# Reshaping a minibinder against a ubiquinol-cytochrome c reductase iron-sulfur subunit

The target is the ubiquinol-cytochrome c reductase iron-sulfur subunit from Flavobacteriaceae.

Target sequence: MLRVSKGEFQQVKGEKQIERDFVVIQSHSMRYPIGIFKTQNSDYLASLMQCTHRGCELNIGGGIFNCPCHGSEFDPSGRVLEGLAEENLKSFEITADNENIYVHVS

Starting binder sequence: DDFDDDFDFDDDDDNEYRRRIYRKFRRLYRESKDDEIFQAFKLAVRLYKRYRDDEDKFLRRLIRRLEIFIRYSRRLRKYYRRLLREVIRIYRSQ

This is the structural model for those sequences.
Amino acid sequence: MLRVSKGEFQQVKGEKQIERDFVVIQSHSMRYPIGIFKTQNSDYLASLMQCTHRGCELNIGGGIFNCPCHGSEFDPSGRVLEGLAEENLKSFEITADNENIYVHVS
Amino acid sequence: DDFDDDFDFDDDDDNEYRRRIYRKFRRLYRESKDDEIFQAFKLAVRLYKRYRDDEDKFLRRLIRRLEIFIRYSRRLRKYYRRLLREVIRIYRSQ
């Protein structure tokens, strides 16, 4: 179980505090990062950033997951949008308290 | 700077709707000062290139993509709504 501070969604730029829509978490125990989006209902969506086409590591840009290898794209819930991938990303259960979210990577 | 060079600006009628989309993205990028709008524009260009020969499909897929951005982006939703309205107007005029 990975513990992630909710403060990871906060970014300070000079005197301003800006809330991010997502964070990327890398654990030394995992081969791929986990992308975590915060939704408008303050729910969280966690997906493994491994492309389901051929296993390339994804990035996040323009509010979606992008595969640099063959152009697959996935929405914040991990559902396939475009490209050669035919399966959704691996998703993880999330629980939360007031200060942290917990990604159940089992 | 190189924002202007990502669409093909041929002198035909198809070029006009692409210029409208481009100008709207550029305006919203300048207003928001947020690089995620530029990243969204790059995705739109990629989508255009994928469906270059099918304007109807390109516009339908762009609309779907903007609906996803609106659903999942709390911070930039107002900008994506403005962009979606413009793309829908273009689509209906085609």

All structures and shifts in binding described here are computational predictions, and none has been measured.

## The binder's helices around target L81 and E82

The first design makes the change R65→H in the binder's third helix and is predicted to bind better. The arginine lies against target I64 and L81 and forms salt bridges with target E73 and E82. The histidine hydrogen-bonds to E73 and rests against E82, while the backbones of binder I70 and S73 gain hydrogen bonds to target Q40. A compact polar ring may satisfy this acidic patch while letting the helix settle more comfortably. This becomes the working design.

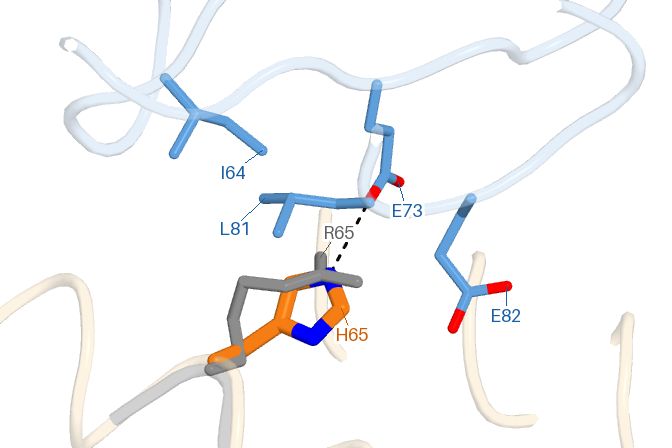
R65→H beside target I64, E73, L81 and E82, with the old side chain in gray, the new one in orange and target residues in blue. Dashes in these pictures mark polar contacts in a single prediction; some don't hold up in repeat predictions, and the text doesn't count them.

Y51→T, in the second helix, is expected to hurt. The tyrosine both hydrogen-bonds to target E82 and packs against it, whereas threonine, presumably too short to reach, makes no lasting contact. Binder L47 also loses its contact with E82. The working design keeps Y51.

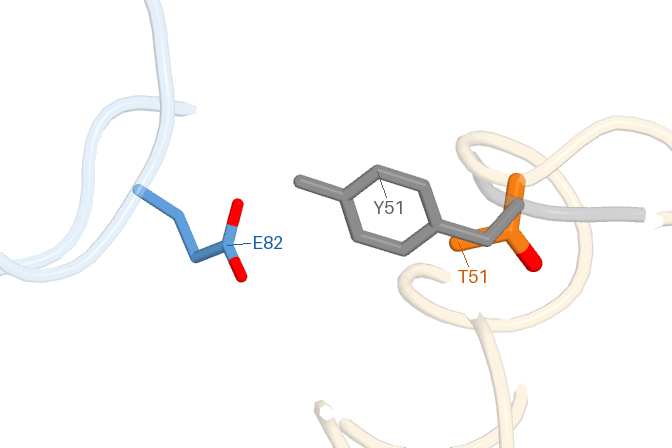
Y51→T beside target E82.

The calculation strongly disfavors I68→Y, in the third helix. The isoleucine makes a hydrophobic contact with target L81. With tyrosine there, the binder cannot be placed reliably on the target, so there are no new contacts to read. One plausible explanation is that the ring is too large for the space, and the change is dropped.

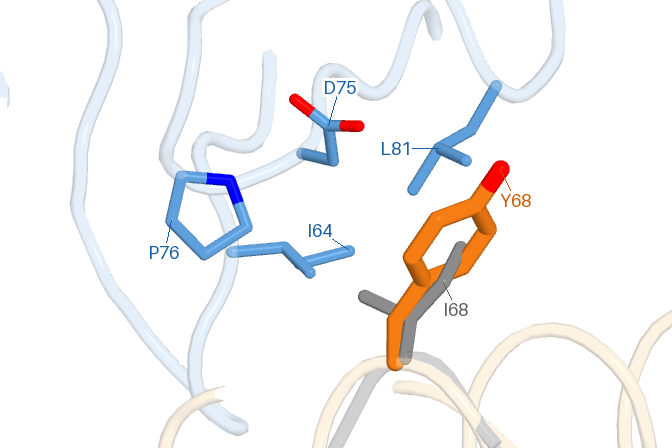
I68→Y among target I64, D75, P76 and L81.

The pair I68→V and F69→Y outperforms the working design in silico. Valine keeps the contact with target L81, and tyrosine lies against target I64 as phenylalanine does. Binder L43 loses touch with target G62, and binder R46 gives up a hydrogen bond to target N66, so the contacts do not explain the gain. Neither change can take the credit alone, though position 68 appears to accept a small branched side chain more readily than a large ring. Both are carried forward.

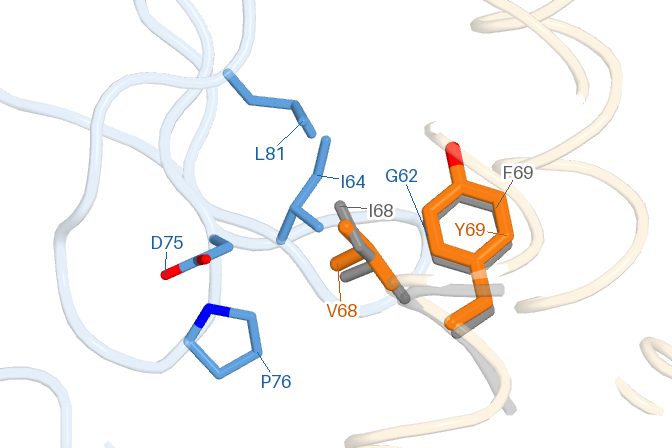
I68→V and F69→Y with target G62, I64, D75, P76 and L81.

Combining H65→F with R77→M, in the fourth helix, is predicted to weaken binding greatly. Phenylalanine packs against target I64, E73 and L81 but cannot replace the histidine's hydrogen bond to E73. Methionine only grazes target Q40, to which the arginine hydrogen-bonds, and binder L47 and R64 lose their hold on target E82. New polar contacts elsewhere, including a salt bridge from binder R50 to target E73, do not compensate. Covering a carboxylate with a nonpolar ring is a likely cost, although the two changes are not separated here. Neither is kept.

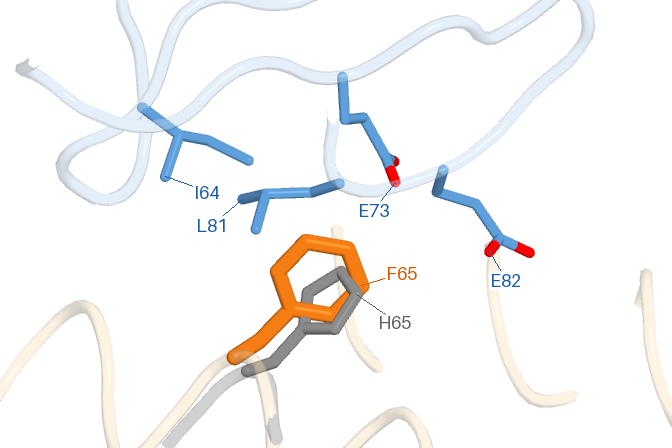
H65→F with target I64, E73, L81 and E82.

## The end of the third helix, near target L45 and P76

A design with A40→K and Y72→L underperforms badly in silico and is set aside. In the working design, binder A40 just brushes target G62, while binder Y72 spreads its ring across target L45, D75 and P76. The altered binder has no dependable bound arrangement. Leucine may cover that surface poorly, lysine may crowd a spot suited to alanine, or both.

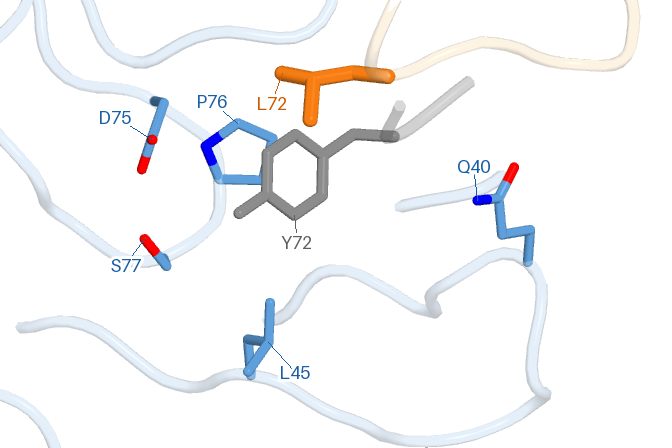
Y72→L with target Q40, L45, D75, P76 and S77.

I70→Y together with Y72→F is predicted to bind worse. Phenylalanine preserves the packing against target L45, D75 and P76, although it lacks the tyrosine hydroxyl. At binder position 70, the backbone hydrogen bond to target Q40 fades to a marginal contact. The cost could come from the missing hydroxyl or from a bulky side chain shifting the backbone, and both I70 and Y72 stay.

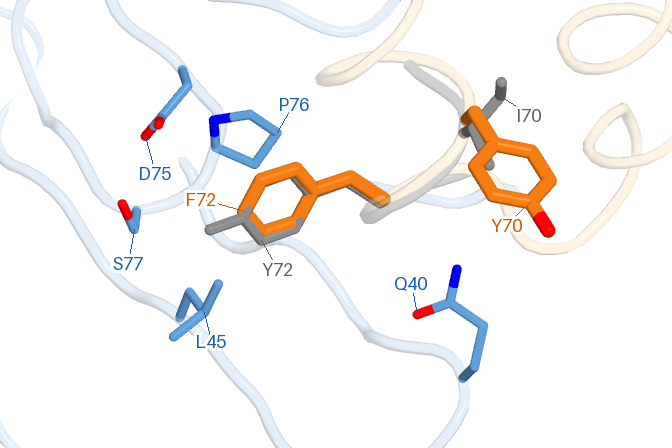
I70→Y and Y72→F with target Q40, L45, D75, P76 and S77.

## Along the second and third helices

E55→P leaves predicted binding about the same. Neither residue has a steady contact with the target. Proline often disrupts helices, but this position is near the start of the third helix, where its rigid backbone is usually easier to accommodate. The working design retains E55.

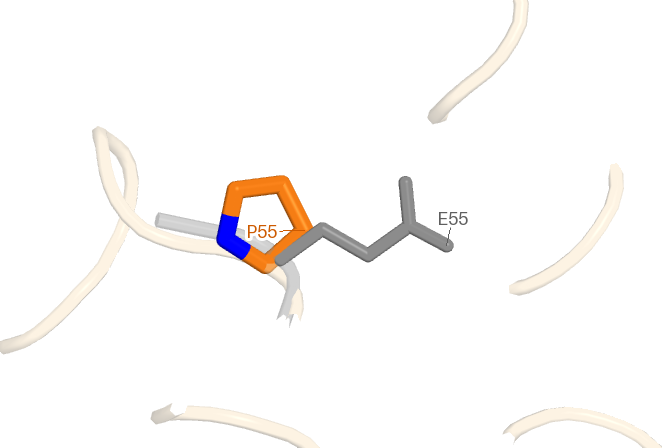
E55→P, with no target residue near enough to be drawn.

H65→L with I70→V is disfavored by the calculation. Leucine packs against target I64 and gives up the histidine's hydrogen bond to target E73, along with its contacts with L81 and E82. Valine loses the backbone hydrogen bond to target Q40, and binder R74 loses one to target D21. Either change could be responsible, and neither is adopted. Still, the result agrees with the H65→F design in suggesting that position 65 benefits from a hydrogen-bond donor.

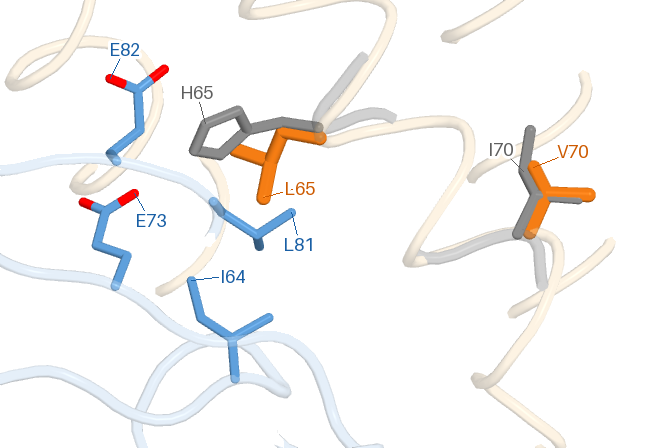
H65→L and I70→V with target I64, E73, L81 and E82.

Making E36→N and R77→T together is expected neither to help nor to hurt. Binder E36, in the second helix, hydrogen-bonds to the backbone of target G62 and G63, and asparagine keeps only the bond to G63. Threonine hardly reaches target Q40, losing the arginine's hydrogen bond. These bonds look dispensable, which points toward H65→F as the costlier part of the earlier design containing R77→M. The working design is unchanged.

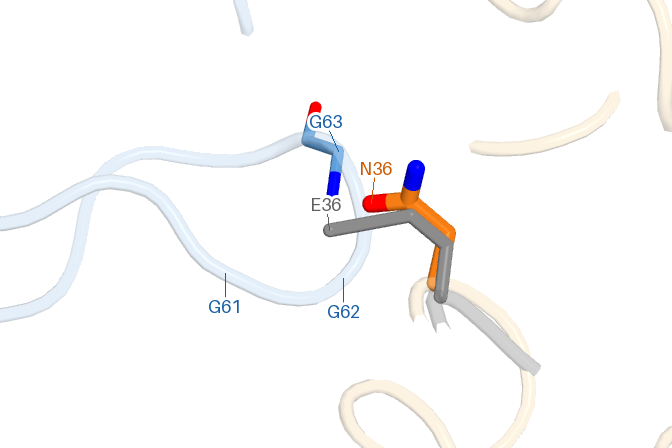
E36→N beside target G61, G62 and G63.

On its own, Y72→D is predicted to weaken binding severely. The tyrosine covers target L45, D75 and P76, and with aspartate no trustworthy complex emerges. Aspartate removes a broad packing surface and would put a negative charge near target D75, and either effect could explain the loss. Y72 is retained.

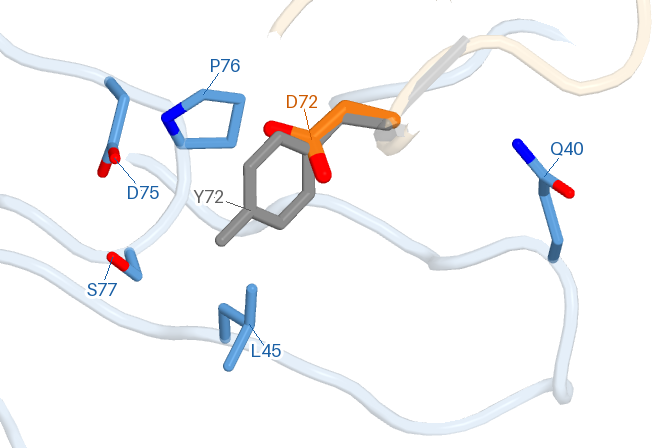
Y72→D laid onto the earlier design's pose, with target Q40, L45, D75, P76 and S77.

R50→L and R64→Q, one in each helix, are together expected to hurt a great deal. Binder R50 only skims target H70, G71, E82 and G83, and leucine makes no persistent contact. Binder R64 does more, packing against target L81, hydrogen-bonding to its backbone and forming a salt bridge with target E82. Glutamine keeps just a faint contact with L81. Binder L47 loses its packing against E82 and binder Y51 its hydrogen bond, although binder R61 gains a salt bridge with target E73. Removing two positive charges probably unsettles the network around this acidic patch, so both arginines stay.

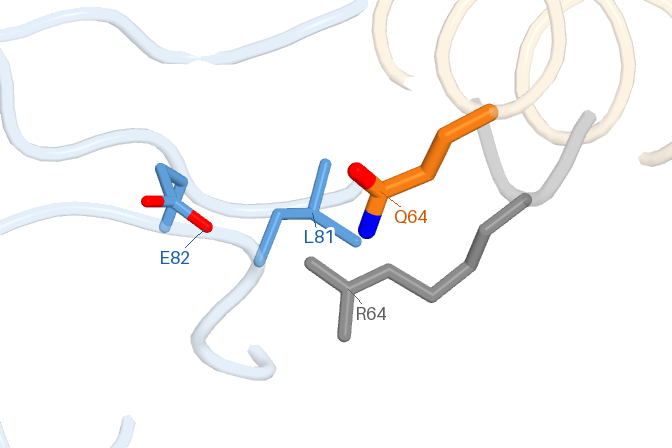
R64→Q beside target L81 and E82.

## The target's glycine loop and the edge near E19 and Q40

The calculation is essentially indifferent to Q39→T paired with R77→N. Binder Q39 rests against target G61, and threonine touches both G61 and G62. Asparagine loses nearly all of the arginine's contact with target Q40, while binder R46 regains its hydrogen bond to target N66. These small gains and losses may cancel or may simply matter little. The pair is not carried forward.

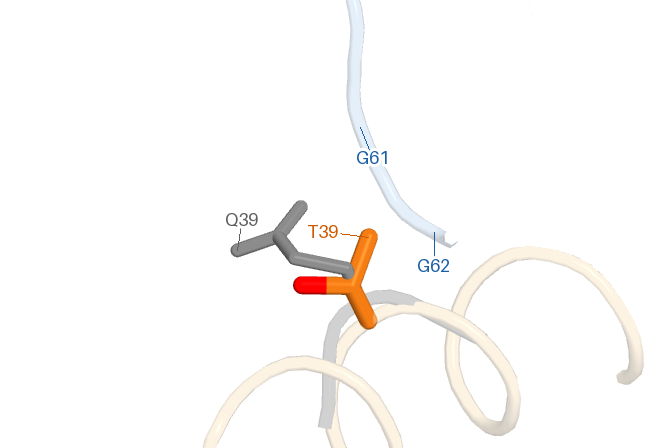
Q39→T beside target G61 and G62.

In the binder loop after the third helix, S73→H with R75→Q underperforms in silico. Histidine hydrogen-bonds to target D21 and touches target G63, but the serine's backbone hydrogen bond to target Q40 disappears, as do those from binder I70 and R71. Binder R74 also stops packing against target E19. Position 75 remains at the fringe of target E19 and D21, now without its positive charge. The new contacts seem a poor trade for the backbone's grip on Q40, and both changes are discarded.

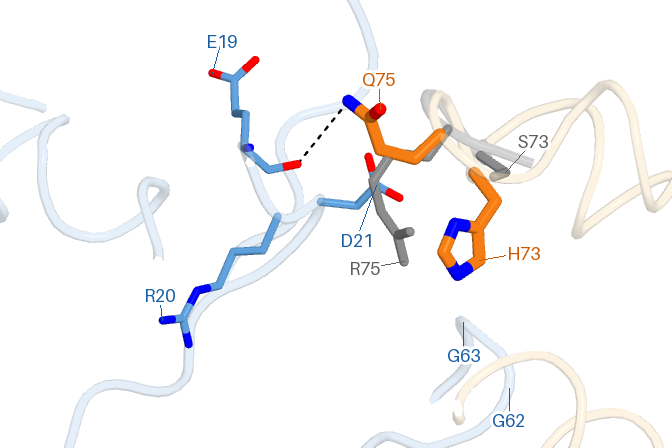
S73→H and R75→Q with target E19, R20, D21, G62 and G63.

With R75→K alone, the design is predicted to bind about as well as before. Lysine keeps the charge and engages target E19 more closely than arginine does, packing against it and hydrogen-bonding to its backbone. Binder R74 meanwhile loses its backbone hydrogen bond to target D21, which may offset the gain. R75 stays.

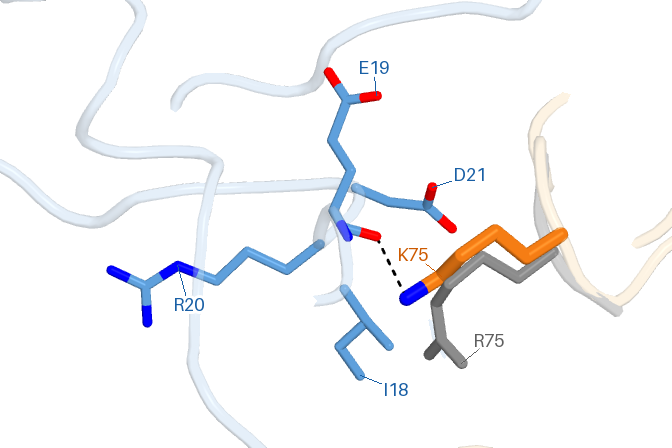
R75→K with target I18, E19, R20 and D21.

Q39→H makes no appreciable difference in silico. Histidine lies against target G61 just as glutamine does. Glycine offers only backbone to pack against, which may be why several side chains serve similarly at binder position 39. The glutamine is kept.

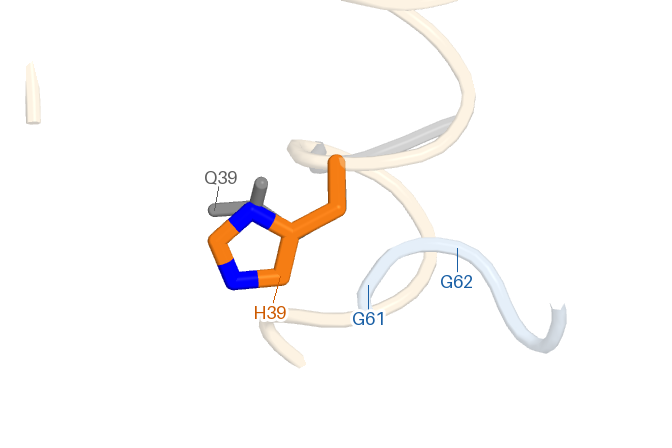
Q39→H beside target G61 and G62.

Y69→R combined with R77→H is predicted to strengthen binding. Arginine exchanges the tyrosine's packing against target I64 for a hydrogen bond to the backbone of target G62. Histidine stays against target Q40 without the earlier hydrogen bond. Binder E36 now packs against target G62 and G63 instead of hydrogen-bonding to them, and sits near the like-charged target D21, while binder R64 loses its bond to the target L81 backbone. A long, positive hydrogen-bond donor may suit the exposed glycine loop, but the contacts are mixed and neither change is tested alone. Both enter the working design.

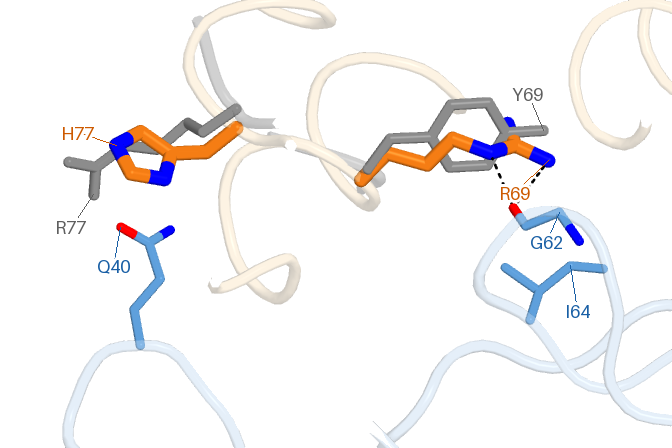
Y69→R and R77→H with target Q40, G62 and I64.

## The interface as a whole

The best design carries R65→H, I68→V, F69→R (by way of tyrosine) and R77→H. It is predicted to bind far better than the starting binder, and its interface is modelled with confidence.

Final binder sequence: DDFDDDFDFDDDDDNEYRRRIYRKFRRLYRESKDDEIFQAFKLAVRLYKRYRDDEDKFLRRLIRHLEVRIRYSRRLHKYYRRLLREVIRIYRSQ

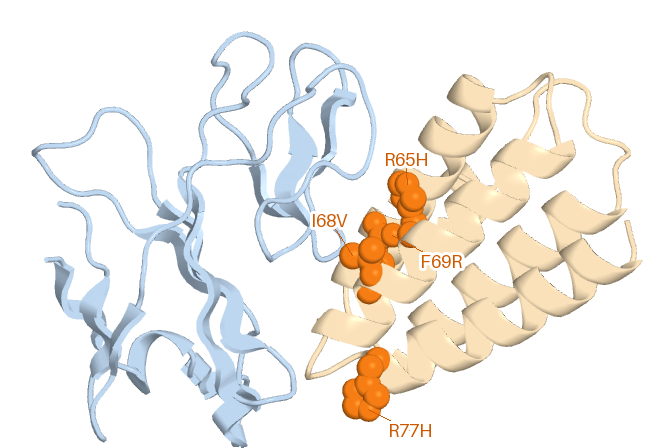
The final complex, with the target in pale blue, the binder in pale orange and side chains that differ from the start as orange spheres.

The predictions favor a binder that surrounds target E73 and E82 with positive charges and hydrogen-bond donors. In the final model, binder R46 pairs with E73, binder R50 and R61 pair with E82, and binder Y51 and H65 hydrogen-bond to E82. Position 51 appears to need tyrosine's reach, and position 65 does best with the compact, polar histidine. Designs with a nonpolar residue at 65, or without both R50 and R64, are disfavored.

Along the third helix, the calculation favors a small branched side chain at binder position 68 and a tyrosine at 72, which in the final model covers target T39, L45, D75 and P76 and hydrogen-bonds to target S77. The favored design also has an arginine at 69 reaching the target's glycine loop, backbone hydrogen bonds from binder I70 and R71 to target Q40, and binder R74 and R75 facing the acidic edge at target E19 and D21. Binder positions 36, 39, 55 and 77 appear more forgiving. The predictions argue against a large ring at 68, an aspartate at 72, and changes around 70 to 73 that loosen the backbone's hold on target Q40.